Side-chain changes in a nanobody directed at a YozE SAM-like domain

Target, a bacterial YozE SAM-like domain-containing protein: MSFYRFMKNFEGEKSHFGDLFEGMKDINFPENITTPREIMEKFQHWLQEPSLHDTIQDAIKQYQNK

Starting nanobody (VHH): QVQLVESGGGLVQAGGSLRLSCAASGRTSSIKAMGWFRQAPGKEREIVGAISSLGFRKYYADSVRGRVTISRDYAQNTVYLQMNSLKPEDTAVYYCAASTEWDINPKDFQESADYWGQGTQVTVSS

Computed backbone of the complex, before any changes:
Amino acid sequence: MSFYRFMKNFEGEKSHFGDLFEGMKDINFPENITTPREIMEKFQHWLQEPSLHDTIQDAIKQYQNK
Amino acid sequence: QVQLVESGGGLVQAGGSLRLSCAASGRTSSIKAMGWFRQAPGKEREIVGAISSLGFRKYYADSVRGRVTISRDYAQNTVYLQMNSLKPEDTAVYYCAASTEWDINPKDFQESADYWGQGTQVTVSS
């Protein structure tokens, strides 16, 4: 299961993951990425912002532990 | 715990533009949504727009849709309201508000907003 498909499960949720998924749609996040390295590369500009960084890291952690 | 300070209000001619700022300080990590309300003399306070803490979910009231943009600066814990094509009917005191709930729907946000600024006056002359 790709990271995009995992995060799509939060679409419409009133949560930081729901909010992050809206952002992923805004930047046309690739639907076929599965590795933490690729995920981090696609988010790289957002990782400069502490709240986005923490949310992205938490999402990757949950993805890996699914 | 959280303090909100609005700035950027003033006098502007109809058709003009104005950018309001709302700076948050204190325990800002608890804030999940921020937004703008306005109140004209003799009228009830109404929502103008709201933004989630990550900035990807936004709401705009029908009365201002297409004329305003809400945005966020994470580094400075600041939310902006860019207002264009201003009309005399936009004359009001504009208030910043913040909530510890993630919902930015008008009714839920208005009921859940825990923190309010003191307001900034916007006056649009004809």

The target site comprised helical residues His16, Gly18, Asp19, Leu20, Glu22, Gly23, Asp26, Trp46, Ser51, Leu52 and Thr55, with loop residues Lys14, Ser15 and Glu49. Both chains were numbered sequentially, without an antibody scheme. All structures and effects on binding were predicted, and none was measured. Each candidate was compared with the template, the best design up to that point. The first template was the starting nanobody, which could not be placed reliably on the target.

(1) Aspartate in place of Leu54, in the nanobody's CDR2, gave a poorer predicted binder. The change exchanged a hydrophobic side chain for a charged one, but neither design had a dependable position on the target, so contacts offered no explanation.

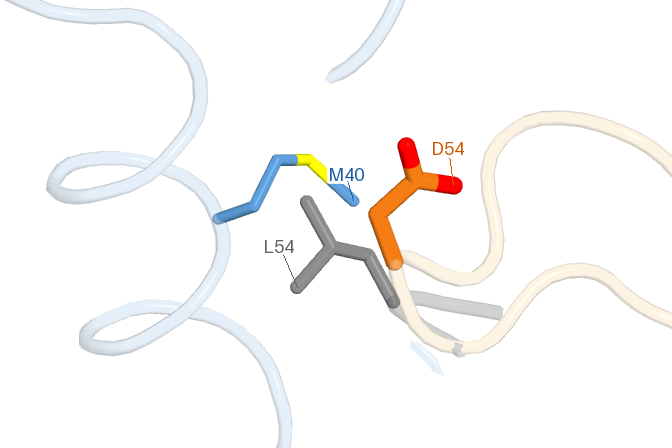
Aspartate in place of Leu54 near target Met40, with the old binder laid onto the new pose, the old side chain gray, the new one orange and target residues blue. Dashes in these pictures mark polar contacts in a single prediction; only those that persist from model to model count as bonds in the text.

(2) With leucine in place of Phe56, also in CDR2, computed binding went down. The position stayed hydrophobic but lost its aromatic ring. Placement remained uncertain, and no particular contact could be blamed.

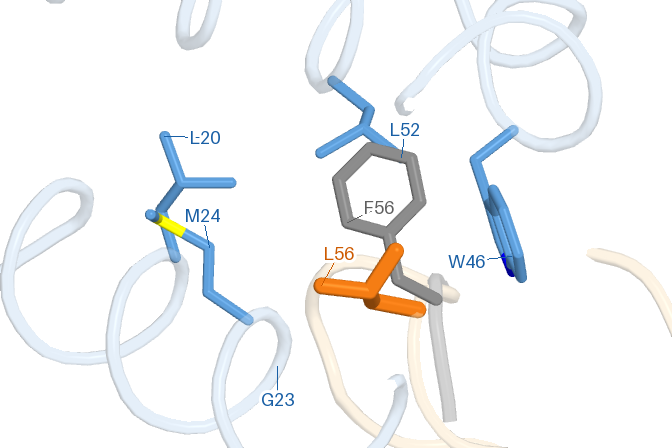
Leucine in place of Phe56 near target Leu20, Trp46 and Leu52, with the old binder laid onto the new pose.

(3) Isoleucine in place of Arg57 (CDR2) and tyrosine in place of Trp102 (CDR3) raised computed binding. A defined complex emerged, with Ile57 against target Asp19 and Glu22, and Tyr102 along target Lys14, Ser15 and His16. Compact side chains may have fitted this surface better than long arginine and bulky tryptophan, although their contributions were not separated. This candidate became the template.

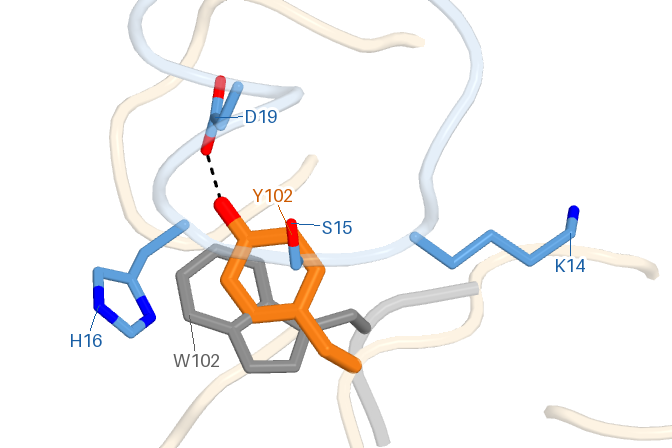
Tyrosine in place of Trp102, with target Lys14, Ser15, His16 and Asp19.

(4) Glutamine in place of Gly55 and serine in place of Asp103 made a much poorer predicted binder. In the template, Gly55 had grazed target Asp19, and Asp103 had formed a salt bridge with target Lys14. Serine could not supply that charge, and glutamine may have crowded CDR2. The complex was no longer well defined.

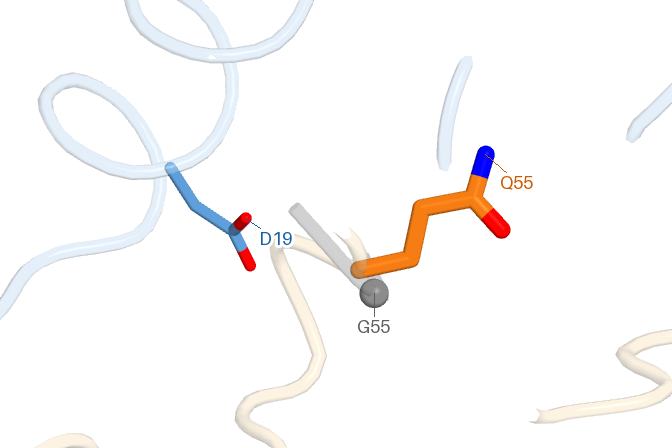
Glutamine in place of Gly55 beside target Asp19, laid onto the template's pose.

(5) Computed binding went down with leucine in place of Tyr102, phenylalanine in place of Asp103 and histidine in place of Asn105. All three original residues had met target Lys14, Asn105 only lightly. Losing the tyrosine ring and the acid together probably weakened the predicted hold of CDR3, and no reliable arrangement remained.

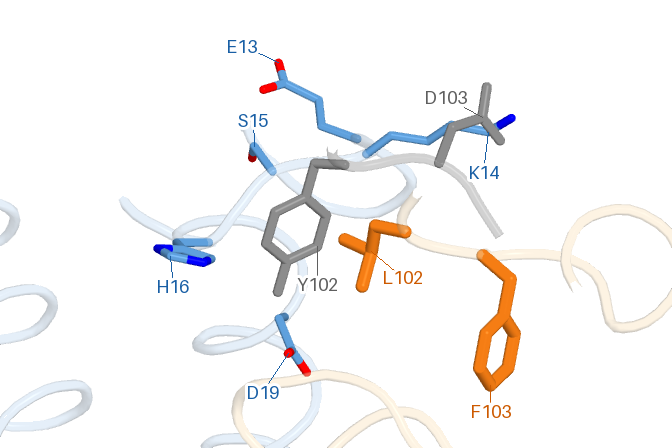
Leucine in place of Tyr102 and phenylalanine in place of Asp103, with target Glu13 to His16 and Asp19.

(6) Threonine in place of Ser52, alanine in place of Leu54 and valine in place of Phe56 lowered computed binding sharply. The Ser52 side chain and the Leu54 and Phe56 backbones had all hydrogen-bonded to target Asp19. Leu54 had also covered target His16, Leu20, Ser51, Leu52 and Thr55, while Phe56 reached Glu22, Gly23, Trp46 and Leu52. The shorter side chains presumably left this partly hydrophobic patch unfilled, and placement became uncertain.

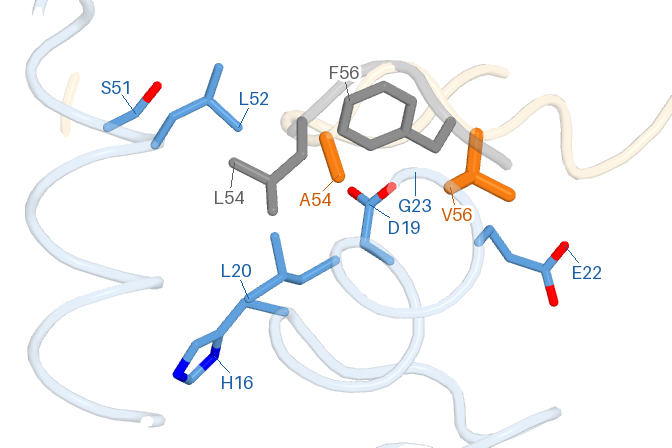
Alanine in place of Leu54 and valine in place of Phe56, laid onto the template's pose near target Asp19, Leu20 and Leu52.

(7) The candidate with asparagine in place of Ser53 was a better predicted binder. Both side chains only brushed target Asp19, so local contacts did not explain the gain. Nearby, Tyr102 now hydrogen-bonded to that aspartate, perhaps reflecting a small shift of the loops. Asn53 was carried into the template.

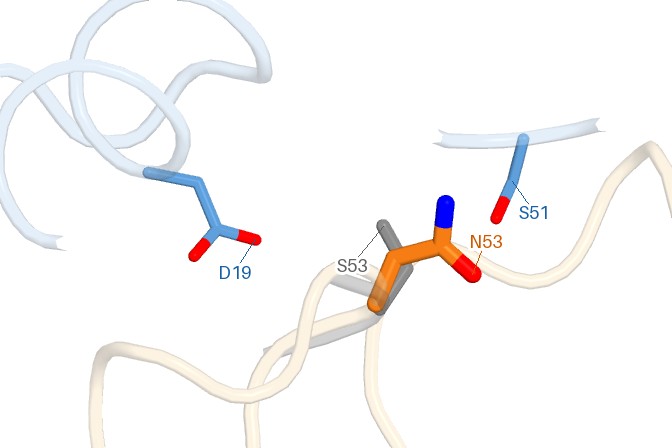
Asparagine in place of Ser53, with target Asp19 and Ser51.

(8) With tyrosine in place of Ser52 and arginine in place of Gly55, computed binding fell steeply. Two small residues next to target Asp19, one hydrogen-bonded to it, had become large ones, and the docking was no longer clear. Crowding may have outweighed any attraction between arginine and this acidic surface.

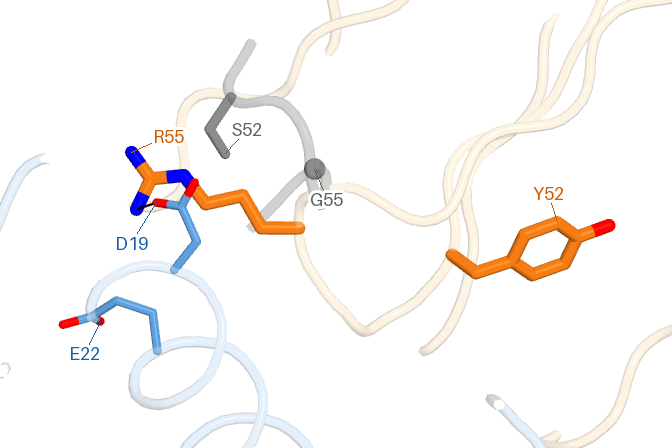
Tyrosine in place of Ser52 and arginine in place of Gly55, with target Asp19 and Glu22.

(9) Tyrosine in place of Ser52, paired with aspartate in place of Asn53, yielded a far poorer predicted binder. Tyrosine's hydroxyl was probably too far from the backbone to reproduce the serine's bond to target Asp19, and the new aspartate could have repelled that same residue. No dependable complex was obtained.

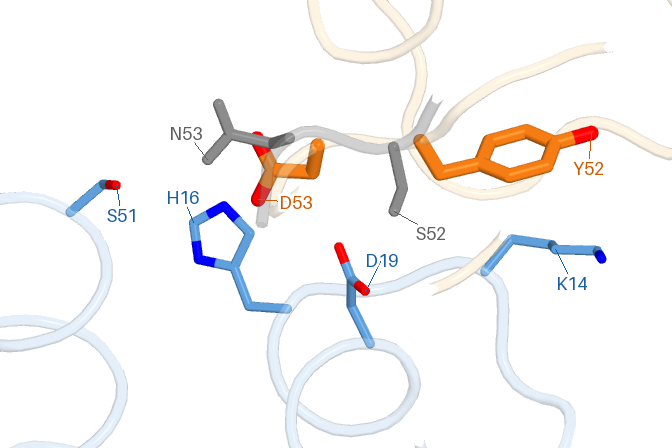
Tyrosine in place of Ser52 and aspartate in place of Asn53, with target Lys14, His16, Asp19 and Ser51.

(10) Tyrosine in place of Ser52, proline in place of Ile57 and asparagine in place of Asp103 brought computed binding far down. The changes affected the hydrogen bond to target Asp19, the contact with target Glu22 and the salt bridge to target Lys14, respectively. Proline also restricts the backbone. Any of these could have left the nanobody without its defined position.

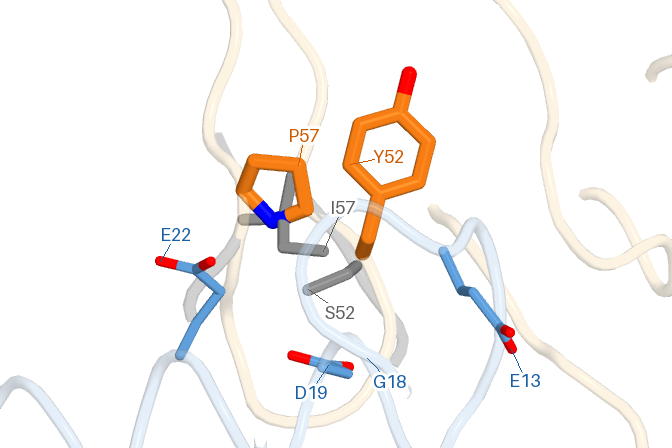
Tyrosine in place of Ser52 and proline in place of Ile57, laid onto the template's pose near target Asp19 and Glu22.

(11) Glycine in place of Asn53, phenylalanine in place of Leu54, tryptophan in place of Ile57 and valine in place of Tyr102 produced a much poorer predicted binder. Larger rings may not have fitted where Leu54 and Ile57 had rested on the target, and valine lacked the hydroxyl with which Tyr102 could bond to target Asp19. Placement was unreliable, and no single cause was isolated.

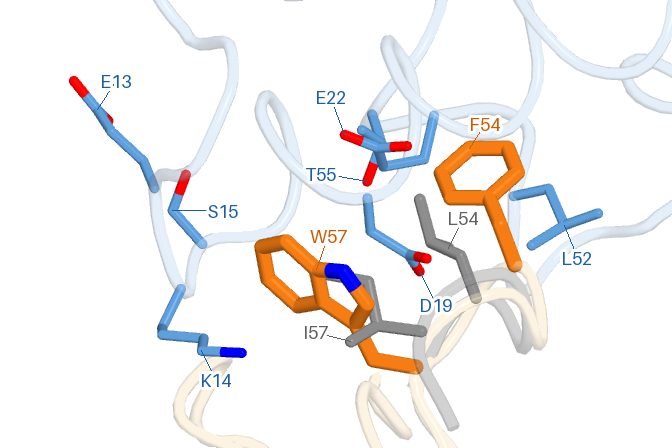
Phenylalanine in place of Leu54 and tryptophan in place of Ile57, with target residues including Asp19, Glu22, Leu52 and Thr55.

(12) Phenylalanine in place of Ile57, as the only change, sent computed binding sharply down. Isoleucine had lain against target Asp19 and Glu22, whereas the candidate had no well-defined position. Since both side chains are hydrophobic, the result suggested that size and shape mattered here.

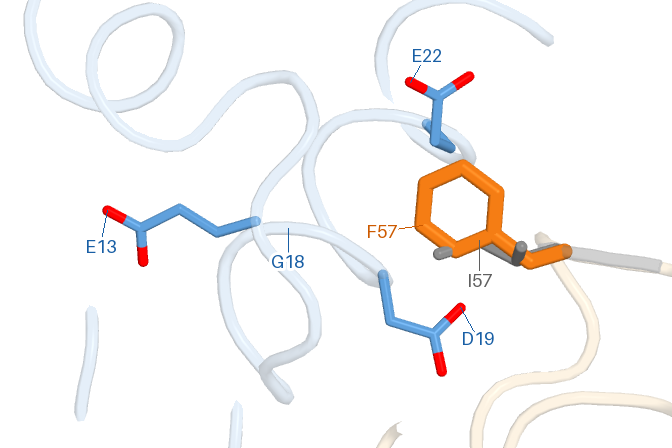
Phenylalanine in place of Ile57, laid onto the template's pose near target Glu13, Gly18, Asp19 and Glu22.

(13) Computed binding went up with glutamate in place of Asp103, glycine in place of Pro106, aspartate in place of Lys107 and glutamate in place of Asp108. Glu103 preserved the salt bridge to target Lys14, and the longer Glu108 just reached that lysine. Positions 106 and 107 had no lasting contact before or after. A more acidic, more flexible CDR3 may have suited the lysine, although no change was tested alone. All four entered the template.

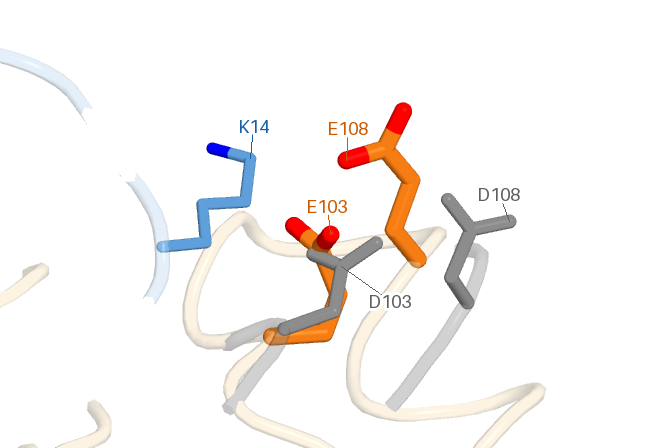
Glutamate in place of both Asp103 and Asp108, with target Lys14.

(14) Glycine in place of Ser52, histidine in place of Phe56 and isoleucine in place of Tyr102 gave a far poorer predicted binder. Both hydroxyl-bearing partners of target Asp19 were removed, and a smaller, more polar ring was offered to target Trp46 and Leu52. These losses plausibly accounted for the uncertain docking.

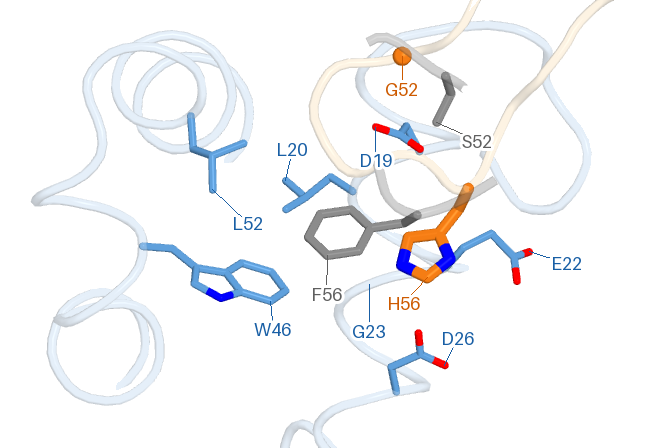
Glycine in place of Ser52 and histidine in place of Phe56, with target residues including Asp19, Trp46 and Leu52.

(15) With arginine in place of Ile57 and serine in place of Tyr102, computed binding dropped markedly. Serine kept a hydroxyl but was probably too short to span target Lys14 to His16 and reach Asp19. Arginine, the starting residue at 57, again came without a reliable complex, despite the target's acids nearby.

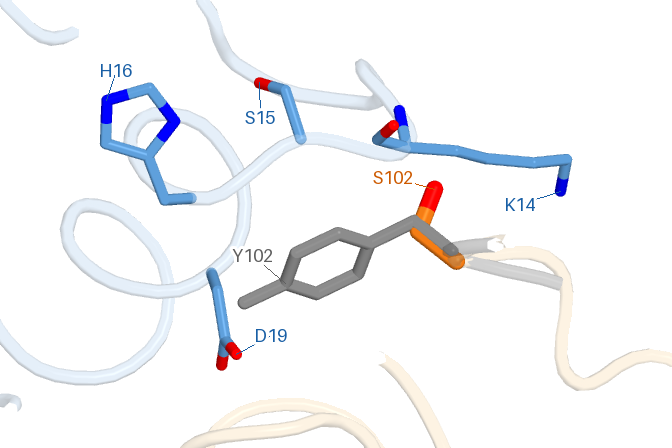
Serine in place of Tyr102, laid onto the template's pose near target Lys14, Ser15, His16 and Asp19.

(16) Serine in place of Ile57 and glutamine in place of Glu108 made a much poorer predicted binder. The complex stayed defined, but Ser57 only skimmed target Asp19 and Glu22, and neutral Gln108 lost the light contact with target Lys14. The unchanged Tyr102 also lost its hydrogen bond to target Asp19, suggesting that the loosening spread beyond the changed positions.

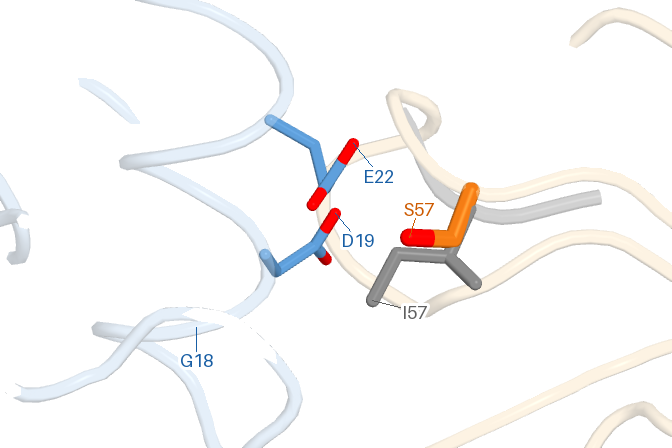
Serine in place of Ile57, with target Gly18, Asp19 and Glu22.

(17) Glutamate in place of Asn105, alanine in place of Gln110 and valine in place of Ala113 raised computed binding. None of these CDR3 residues held a persistent target contact, and the faint one between Asn105 and target Lys14 disappeared. The effect was presumably indirect: Glu108 now formed a salt bridge with target Lys14, and Asn53 hydrogen-bonded to target His16. This candidate became the template.

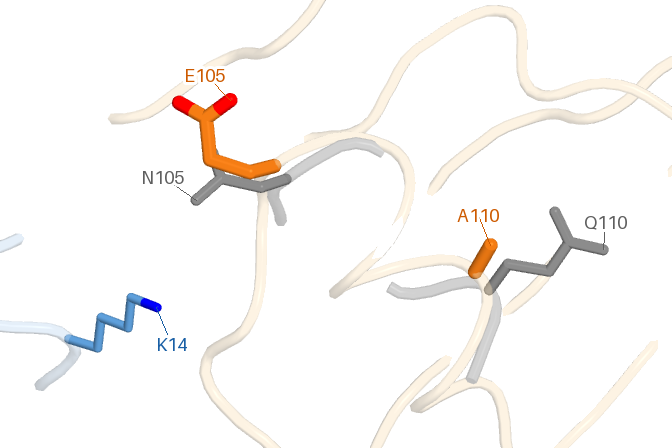
Glutamate in place of Asn105 and alanine in place of Gln110, with target Lys14.

(18) Computed binding went far down with glycine in place of Ser52, isoleucine in place of Leu54, arginine in place of Gly55 and arginine in place of Tyr102. All four original residues had touched target Asp19, three through hydrogen bonds. Two added positive charges did not compensate, and Arg102 may have been repelled by target Lys14. The nanobody could no longer be placed reliably.

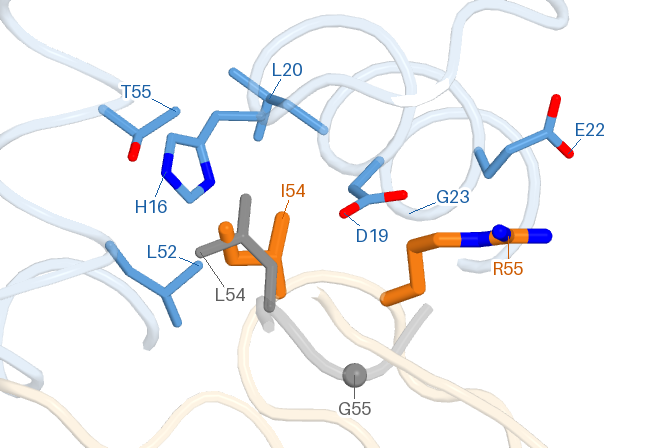
Isoleucine in place of Leu54 and arginine in place of Gly55, with target residues including Asp19, Leu20, Leu52 and Thr55.

(19) Leucine in place of both Phe56 and Ile57 resulted in a far poorer predicted binder. Hydrophobic character was conserved, yet the complex became ill-defined. Leucine may have matched neither the flat ring's fit against target Gly23 and Trp46 nor isoleucine's branching beside target Asp19 and Glu22.

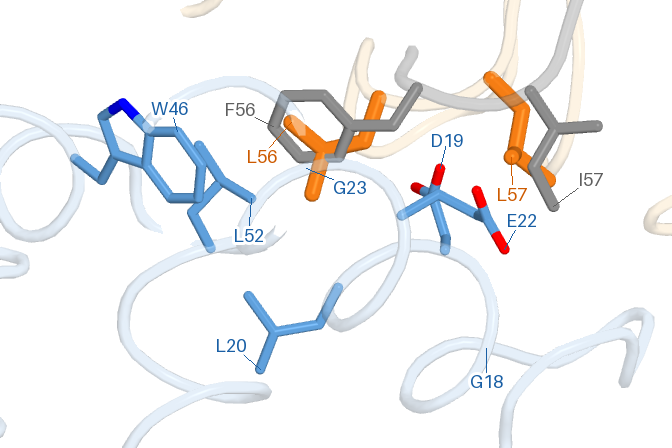
Leucine in place of Phe56 and Ile57, with target residues including Asp19, Glu22, Gly23 and Trp46.

Candidate 17, which incorporated the changes of candidates 3, 7 and 13, was the best overall. It was a far better predicted binder than the starting nanobody, with moderate confidence in its modelled interface.

Final nanobody: QVQLVESGGGLVQAGGSLRLSCAASGRTSSIKAMGWFRQAPGKEREIVGAISNLGFIKYYADSVRGRVTISRDYAQNTVYLQMNSLKPEDTAVYYCAASTEYEIEGDEFAESVDYWGQGTQVTVSS

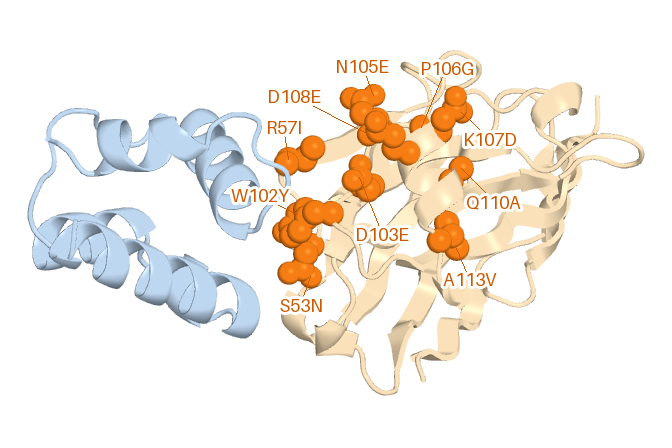
The final complex, with the target pale blue, the nanobody pale orange and side chains that differ from the start as orange spheres.

The predictions favored a binder that surrounded target Asp19 with neutral hydrogen-bond donors: Ser52, Tyr102 and the backbones of Leu54 and Phe56. They favored leucine at 54 against target Leu20 and Leu52, phenylalanine at 56 against target Gly23 and Trp46, and isoleucine at 57 beside target Glu22, with glycine retained at 55. Asn53 and CDR1 Lys32 met target His16, while framework Tyr74 rested on target Glu49 and Leu52. In CDR3, the preference was for tyrosine at 102 along target Lys14 to His16, and acids at 103 and 108 paired with that lysine.

The predictions disfavored bulk at 52 and 55, smaller or differently shaped side chains at 54, 56 and 57, replacement of Tyr102, loss of the CDR3 acids, and arginine near target Asp19. Most of these preferences were inferred from combined changes. The clearest single-change evidence favored asparagine over serine at 53 and isoleucine over phenylalanine at 57.